The target is an ABM domain-containing protein from Rikenellaceae, and the sequence used here may represent just one domain of it. The binder is an antibody Fv.

Target sequence: MITIVARNVIREGKQEDFLKAVQPLIEASRAECGNVFYDLYEDVADSRAFCFIERWADEEAVAAHNASPHFRAWTAAKAEFVEAGTVARYRQR

Starting Fv: VH: EVQLQQSGAELVKAGASVKLSCPASGLDIIFHGIHWVKQRPEQGLEWIGRIKAIIDKTKFDPKFQGKATITADTSSNTAYLQLSSLTSEDTAVYYCARMASLYFDYWGQGTTLTVSS VL: DIQMTQSSSSFSVSLGDRVTITCKATEDIIELAAWYQQKPGSAPRLLISGVYRLQTGVPSRFSGSGSGKDYTLSITSLQTEDVATYYCQQSLDSPTTFGGGTKLEIK

A model of the two together, with the target as the first chain:
């Protein structure tokens, strides 16, 4: 099991458009073979800060996700919405 | 509408090989994991393996290593299960199924394989 | 490999009964379980995913529960169309594995 935490700081004024743009990504990712969950969170104090928390069965599930058309479409569009971001990968202890 | 329309029943001699097909419609198999499940008469369900065509990777239950080969033809949107060195223990119904998340939400109707001596 | 055990291979039941089918894993599967229904001559049908999530078109008389190693499928007010074999599945670890099945039979 691999957990991914993807933090995104959204460009000022782009939050609504960001939320619309990522809905297809979320829906398609949740249907992928090997996705445990794929959820978006907003920071309780910073309206521009969002976090994807994802869990995948194995490395091959992550590789297939990264190769998917919905992830590639998001990656191509990401610069329009995201000012800054980090991605961290975890295994459960 | 998602459909996995498996090939028809097969009667094959022991020692031979067989290739079962799983044409898909309503989904693109390059983006969906296609799994194969064996069910012997009066027995439960046994996962064989799967293919992730987008990364060209297969995974198998170790019990089927060397017995089963799983392939996909993305141009015809069809997954295949090949079984080699057939014995009477290979007589079963074989299902292809789509895994969404971690669970099989669409199943083919099954292909009955009978292995004769 | 994680083994899934359904302690009863069959139950004799009456229409309208509450039926509980149990499944035990050899390890904690952290609620990564599902239930399938199979009628003779047909493919299995996903009823419940993630212990609790009823699939579209599955009657509300079906419900799931459990945690850790122990999982249950419950049917309230059994109907004639519920006569089938039921399988549990774990999806924590490869290979994914199924219980041996529990067949419901009308008395």
């Amino acid at each position: 099991m691999i957990t991914i935490v993807a933090r995104n700081v959204i460009r000022e004024g782009k939050q609504e458009d960001f939320l619309k743009a990522v809905q297809p990504l979320i829906e398609a990712s949740r249907a992928e073979c090997g996705n445990v969950f794929y959820d978006l969170y907003e920071d309780v104090a910073d309206s521009r800060a969002f976090c994807f928390i994802e869990r995948w069965a194995d490395e091959e599930a992550v590789a297939a996700h990264n190769a998917s058309p919905h992830f590639r479409a998001w990656t191509a569009a990401k610069a329009e919405f995201v000012e800054a971001g980090t991605v961290a990968r975890y295994r459960q202890r | 509408e998602v459909q996995l329309q498996q090939s028809g029943a097969e009667l094959v001699k022991a020692g031979a090989s067989v290739k079962l097909s799983c044409p898909a419609s309503g989904l693109d198999i390059i983006f969906h994991g296609i799994h194969w499940v064996k069910q012997r008469p009066e027995q439960g369900l046994e996962w064989i393996g799967r293919i992730k065509a987008i990364i060209d990777k297969t995974k198998f239950d170790p019990k089927f290593q060397g017995k089963a080969t799983i392939t996909a033809d993305t141009s015809s949107n069809t997954a295949y299960l090949q079984l080699s060195s057939l014995t009477s223990e290979d007589t079963a119904v074989y299902y292809c199924a789509r895994m969404a998340s971690l669970y099989f939400d669409y199943w083919g109707q099954g292909t009955t394989l009978t292995v004769s001596s | 490999d994680i083994q899934m055990t359904q302690s009863s291979s069959s139950f004799s039941v009456s229409l309208g009964d509450r039926v509980t089918i149990t499944c035990k894993a050899t390890e904690d599967i952290i609620e990564l379980a599902a239930w399938y229904q199979q009628k003779p001559g047909s493919a299995p049908r996903l009823l419940i995913s993630g212990v609790y999530r009823l699939q579209t078109g599955v009657p509300s008389r079906f419900s799931g529960s459990g945690s850790g190693k122990d999982y249950t499928l419950s049917i309230t007010s059994l109907q004639t169309e519920d006569v089938a074999t039921y399988y549990c599945q774990q999806s924590l670890d490869s290979p994914t594995t199924f219980g041996g099945g529990t067949k419901l039979e009308i008395k």

The site centres on the target loop from E32 to N35, flanked by R30 and A31 in a helix and by V36 and F37 in a strand. Beside it lie the acidic D58 and E60 and an alanine-rich helical surface that leads toward P69, while M1, R55 and Q92 form an outer edge. Binder residues are always labelled VH or VL and are numbered sequentially along each chain, without an antibody numbering scheme. Residues with no chain label belong to the target.

None of these binders has been made or assayed, so every structure and every effect on binding is a prediction. Each trial is compared with the template, the best design up to that point.

In the starting design, CDR-H3 lies along the central loop, where VH S101 makes backbone hydrogen bonds. CDR-H2 covers the alanine-rich helix, and salt bridges join VH R50 to E60 and VH K59 to D58.

Trial 1 makes the substitution VH I54->L, which is predicted to impair binding severely. The isoleucine rests against A64 and A67, whereas the leucine variant cannot be placed reliably on the target. The two side chains match in size and differ in where they branch, so this shallow surface may select for shape as well as hydrophobicity.

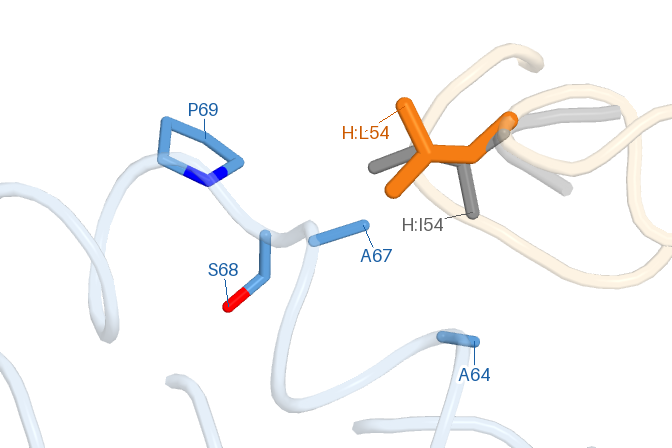
VH I54->L, laid onto the earlier design's pose near A64, A67, S68 and P69, with the old side chain in gray, the new one in orange and target residues in blue. These views use one predicted model apiece and draw its polar contacts as dashes; only those that persist from model to model count as bonds in the text.

In trial 2, VL L32->H is expected to reduce affinity sharply. The leucine only grazes M1 and V36, yet with histidine there is no dependable model of the complex. Such light contacts do not explain so large a loss, although a polar ring may sit poorly beside these nonpolar groups.

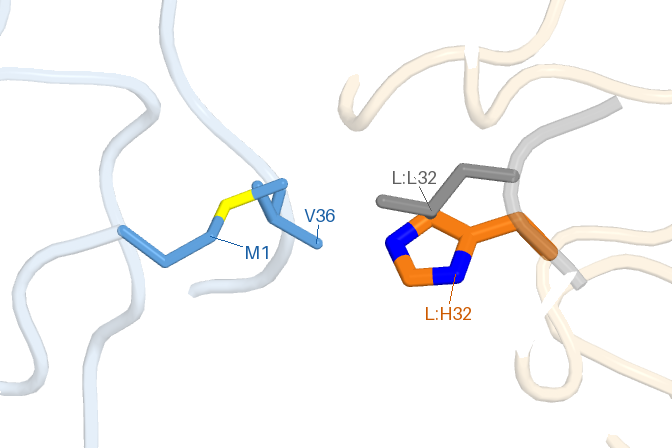
VL L32->H beside target residues M1 and V36.

Trial 3 combines VH F31->L with VH L102->N, and the pair is predicted to be very damaging. In the template, VH F31 leans on P69 and VH L102 covers G34 and V36. The variant has no well-defined binding position. One substitution removes an aromatic ring from a proline and the other puts an amide on a nonpolar patch, so either could be responsible.

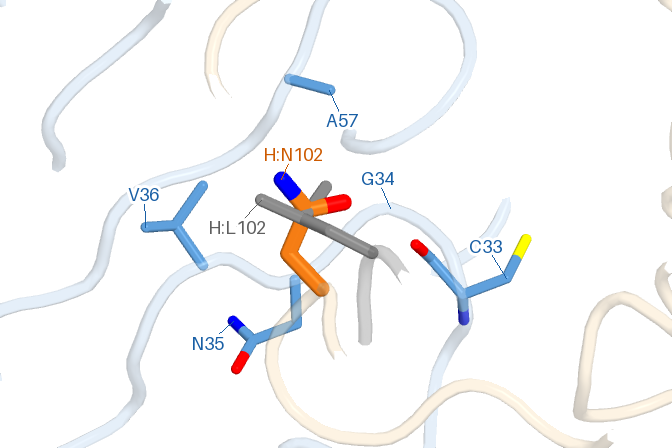
VH L102->N with C33, G34, N35, V36 and A57 of the target.

With VL S91->K in trial 4, the modelled interaction gets much weaker. The serine has only a marginal contact with M1, and the lysine variant settles into no convincing pose. The contacts offer no clear cause, but a long, charged side chain might disturb the neighbouring antibody loops.

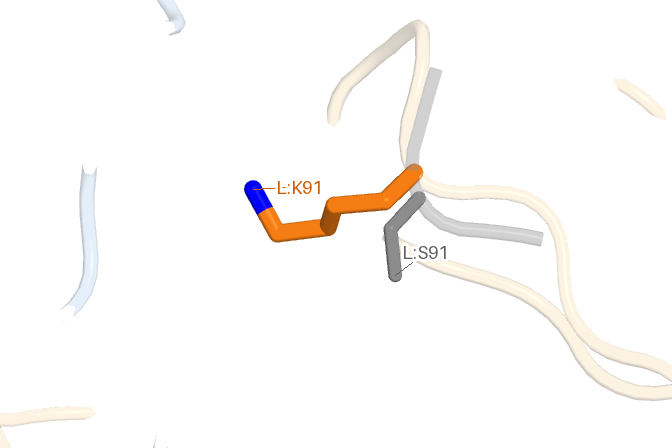
VL S91->K, with no target residue close enough to be drawn.

Trial 5 introduces VH A100->K and VL I30->L, which together are expected to enhance affinity. VH A100 merely brushes A31 and E32, while the lysine lies against A31, probably using the hydrocarbon part of its side chain. VL I30 has no consistent contact, and the leucine just reaches Q92. The firmer contact is in VH, but the trial cannot divide the credit. Both substitutions enter the template.

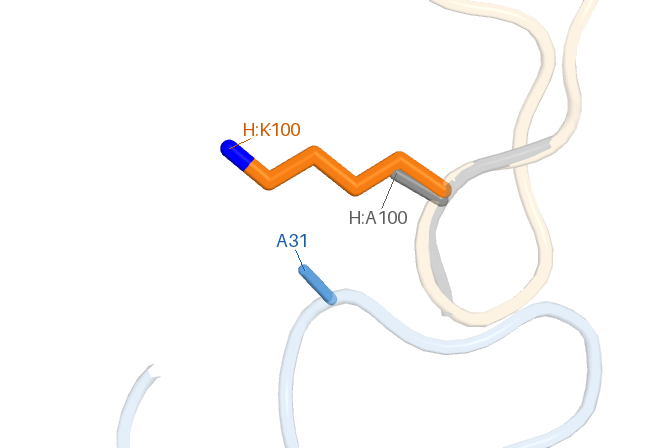
VH A100->K next to target residue A31.

Trial 6 tests VH S101->K, which is predicted to be tolerated, with no clear gain. The serine bonds through its backbone to A31, E32 and G34, and also hydrogen-bonds to the backbone of N35. The lysine keeps the links to E32 and G34, still bonds to N35, and extends to lie along R30 and bond to its backbone. However, the bond to A31 disappears, as does the contact of VH L102 with V36. Gains and losses seem to cancel, and the template keeps its serine.

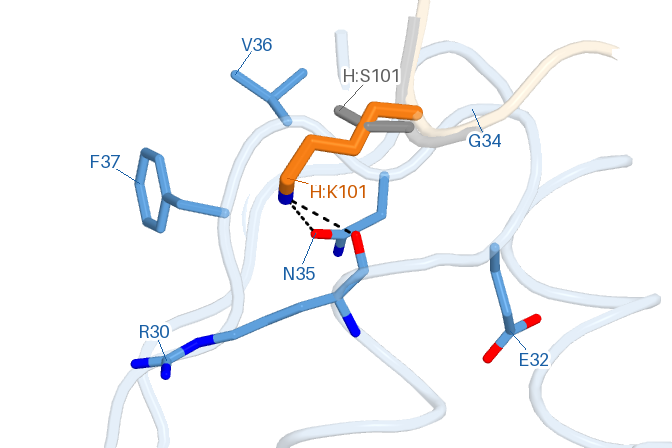
VH S101->K among R30, E32, G34, N35, V36 and F37.

In trial 7, VH R50->H and VH K100->M together are predicted to be highly harmful. In the template, VH R50 forms salt bridges with D58 and E60, and VH K100 contacts A31. The variant yields no trustworthy complex. Histidine is shorter than arginine and mostly uncharged at neutral pH, making it a poor replacement beside carboxylates, but the methionine may contribute too.

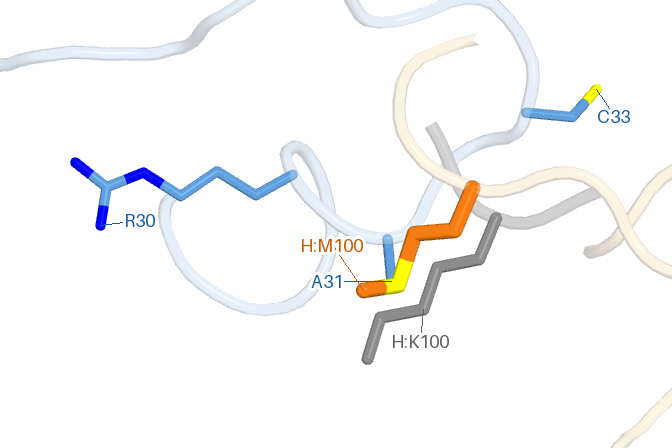
VH K100->M near R30, A31 and C33.

Trial 8 pairs VH S101->N with VL L92->R and is expected to reduce affinity greatly. The template has VH S101 bonded to the central loop and VL L92 against M1, while the variant's placement is too uncertain to assign contacts. The asparagine could distort the backbone pairing, or the arginine could be unwelcome near the positively charged R55. These possibilities cannot be separated here.

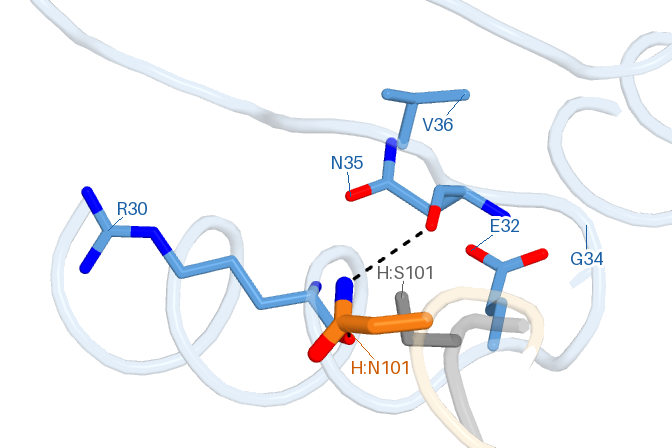
VH S101->N alongside R30, E32, G34, N35 and V36.

For VH R50->H with VH S101->G in trial 9, the modelled interaction gets weaker. The histidine hardly reaches E60, and the salt bridges to D58 and E60 are gone. The glycine retains backbone bonds to E32 and G34 but loses those to A31 and N35, and VH K52 no longer bonds to the backbone of C33. Both changes plausibly cost something. Even so, pairing with E32 and G34 evidently needs no side chain at VH position 101.

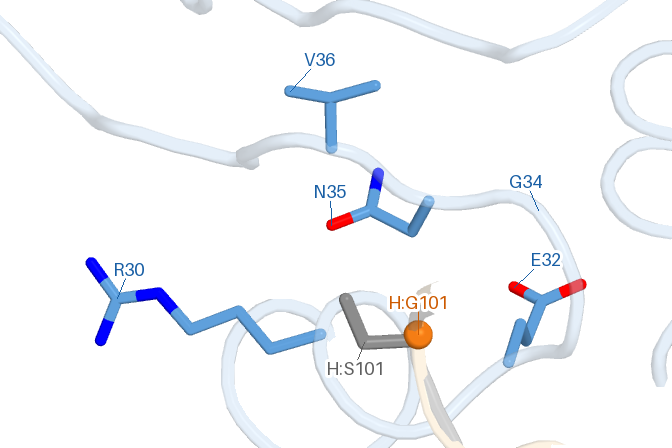
VH S101->G alongside R30, E32, G34, N35 and V36.

Trial 10 combines VH S101->K with VL L30->E, and the result is predicted to improve binding. The lysine again trades the serine's bond to A31 for contact with R30, keeps bonds to E32, G34 and N35, and here also bonds to the backbone of V36. Where VL L30 only skimmed Q92, the glutamate hydrogen-bonds to it and forms a salt bridge with R55. Because the lysine alone made no clear difference in trial 6, the glutamate probably supplies the gain, either by itself or in concert with the lysine. Both are carried forward.

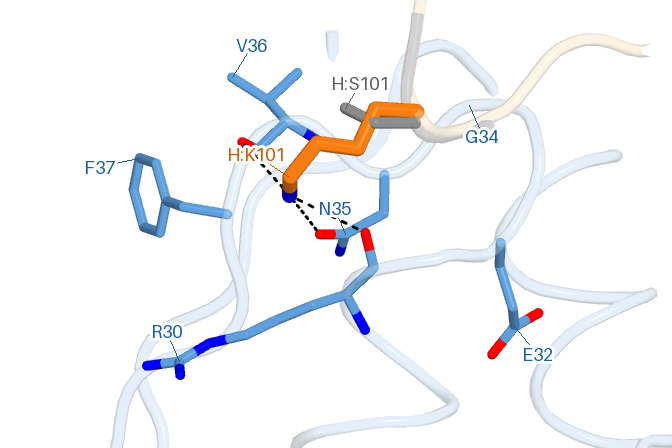
VH S101->K with R30, E32, G34, N35, V36 and F37 of the target.

In trial 11, VH K52->F is predicted to be advantageous. The lysine touches C33 and hydrogen-bonds to its backbone. Phenylalanine gives up that bond but keeps the contact and spreads onto E60, A61 and A64. A broad nonpolar ring spanning the central loop and the helix appears to be worth more than the polar bond it replaces. This variant becomes the template.

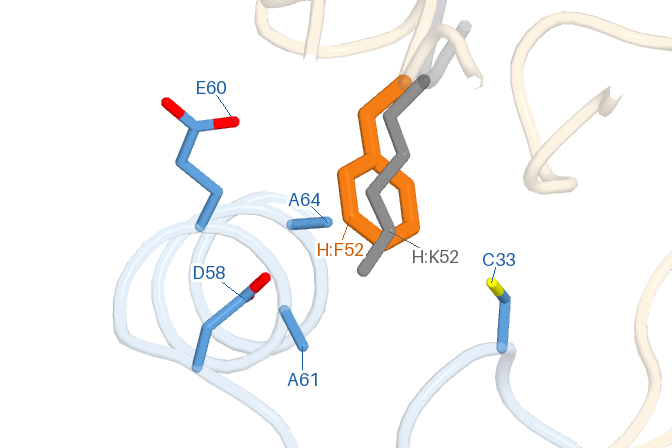
VH K52->F amid C33, D58, E60, A61 and A64.

Trial 12 makes VH R50->T and VL L92->A, a combination predicted to impair binding. Threonine keeps none of the arginine's hold on D58 and E60. Nearby, VH I55 loses contact with A64 and VH K57 with E60. The VL change looks smaller, since leucine only grazes M1 and R55 and alanine still grazes M1. Every variant lacking VH R50 has fared worse, which suggests that its salt bridges matter, although each also carried another substitution.

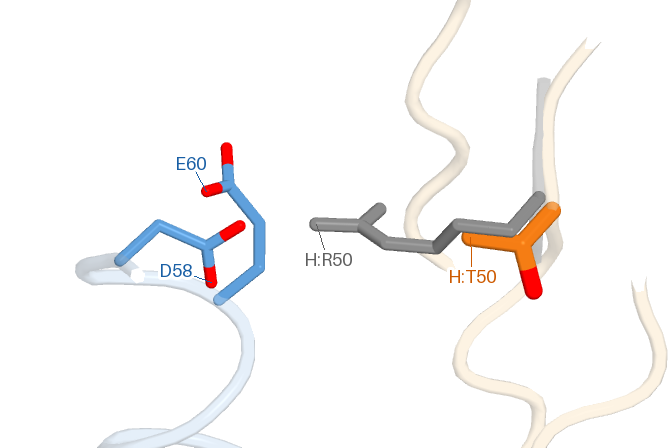
VH R50->T opposite D58 and E60.

VH M99->T, in trial 13, is expected to reduce affinity. Both side chains contact C33, but with threonine the neighbouring VH H35 no longer does, and a new contact between VH K101 and N35 does not make up the loss. The longer, flexible methionine probably fills the space around C33 better than a short, branched, polar residue.

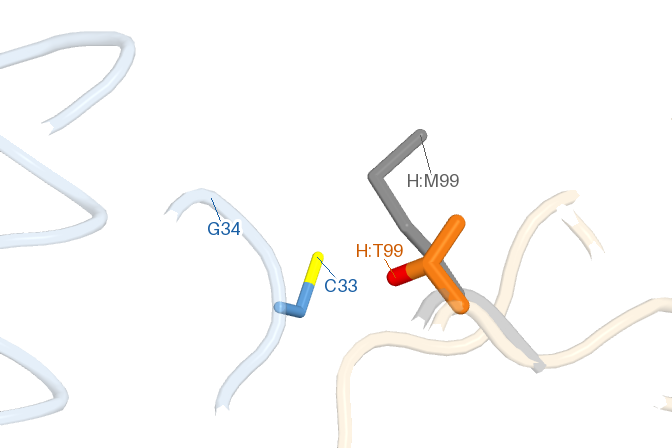
VH M99->T beside C33 and G34.

In trial 14, VL L92->W is predicted to be harmless but no real improvement. Tryptophan replaces the leucine's glancing contacts with M1 and R55 by fuller ones with M1 and Q92. At the same time, VL E30 loses its salt bridge to R55. The added packing may simply offset the lost charge pair, and the template is unchanged.

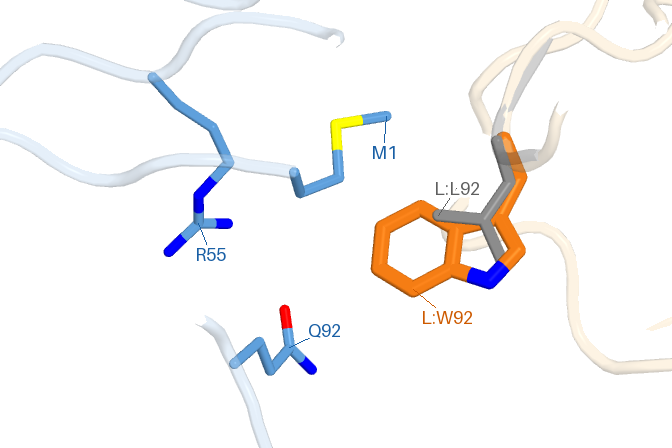
VL L92->W near M1, R55 and Q92.

Trial 15 joins VH I55->N to VH K101->R, and the modelled interaction gets far weaker. The isoleucine covers E60, A63 and A64, whereas asparagine only brushes the alanines, and VH R50 also loses its close packing against E60. The arginine at VH position 101 preserves the backbone bonds to E32 and G34 and bonds to the backbone of V36, but lacks the lysine's bonds to R30 and N35. A polar amide on the alanine surface is a plausible cause, though the arginine may share the blame.

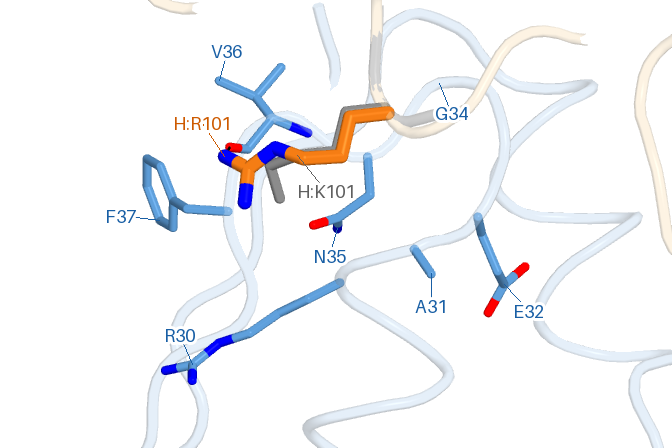
VH K101->R with R30, A31, E32, G34, N35, V36 and F37.

The best design overall comes from trial 11. It differs from the start by VH K52->F, VH A100->K, VH S101->K and VL I30->E, the last reached by way of leucine. Its interface is modelled with confidence, and it is predicted to bind far better than the starting Fv.

Final Fv: VH: EVQLQQSGAELVKAGASVKLSCPASGLDIIFHGIHWVKQRPEQGLEWIGRIFAIIDKTKFDPKFQGKATITADTSSNTAYLQLSSLTSEDTAVYYCARMKKLYFDYWGQGTTLTVSS VL: DIQMTQSSSSFSVSLGDRVTITCKATEDIEELAAWYQQKPGSAPRLLISGVYRLQTGVPSRFSGSGSGKDYTLSITSLQTEDVATYYCQQSLDSPTTFGGGTKLEIK

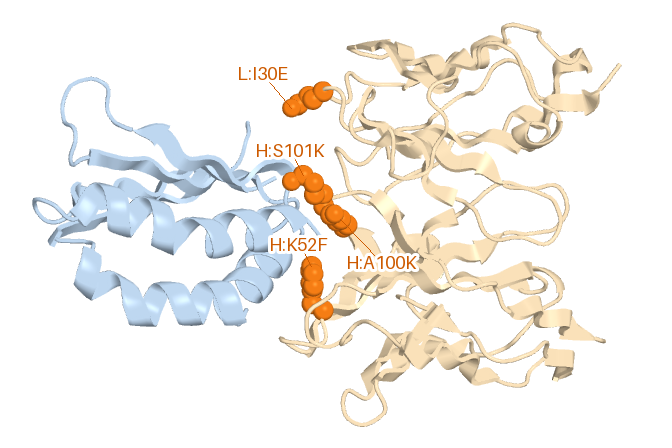
The whole final complex, with the target in pale blue, the binder in pale orange and the side chains that differ from the start as orange spheres.

For this target, the predictions favor nonpolar cover over C33 and the alanine-rich helix, provided by an aromatic ring at VH 52, isoleucines at VH 54 and 55, and methionine at VH 99. They also favor CDR-H3 pairing its backbone with E32 and G34, with lysines at VH 100 and 101 reaching A31 and R30. Around this core, the preferred charges complement the target's: VH R50 and VH K59 face the acidic patch of D58 and E60, and VL E30 faces R55 and Q92. VH F31 on P69 and VH L102 on G34 and V36 are best retained, although the evidence for them, as for VH R50 and VH I55, comes from paired substitutions.

The predictions argue against shortening VH R50 or VH M99, putting polar groups on the nonpolar patches, and assuming that leucine can stand in for isoleucine at VH 54. They also discourage histidine at VL 32 and lysine at VL 91, despite the slight contacts at those positions. Extra bulk at VL 92 is tolerated, but new contacts there bring no predicted benefit when they come at the expense of an existing one.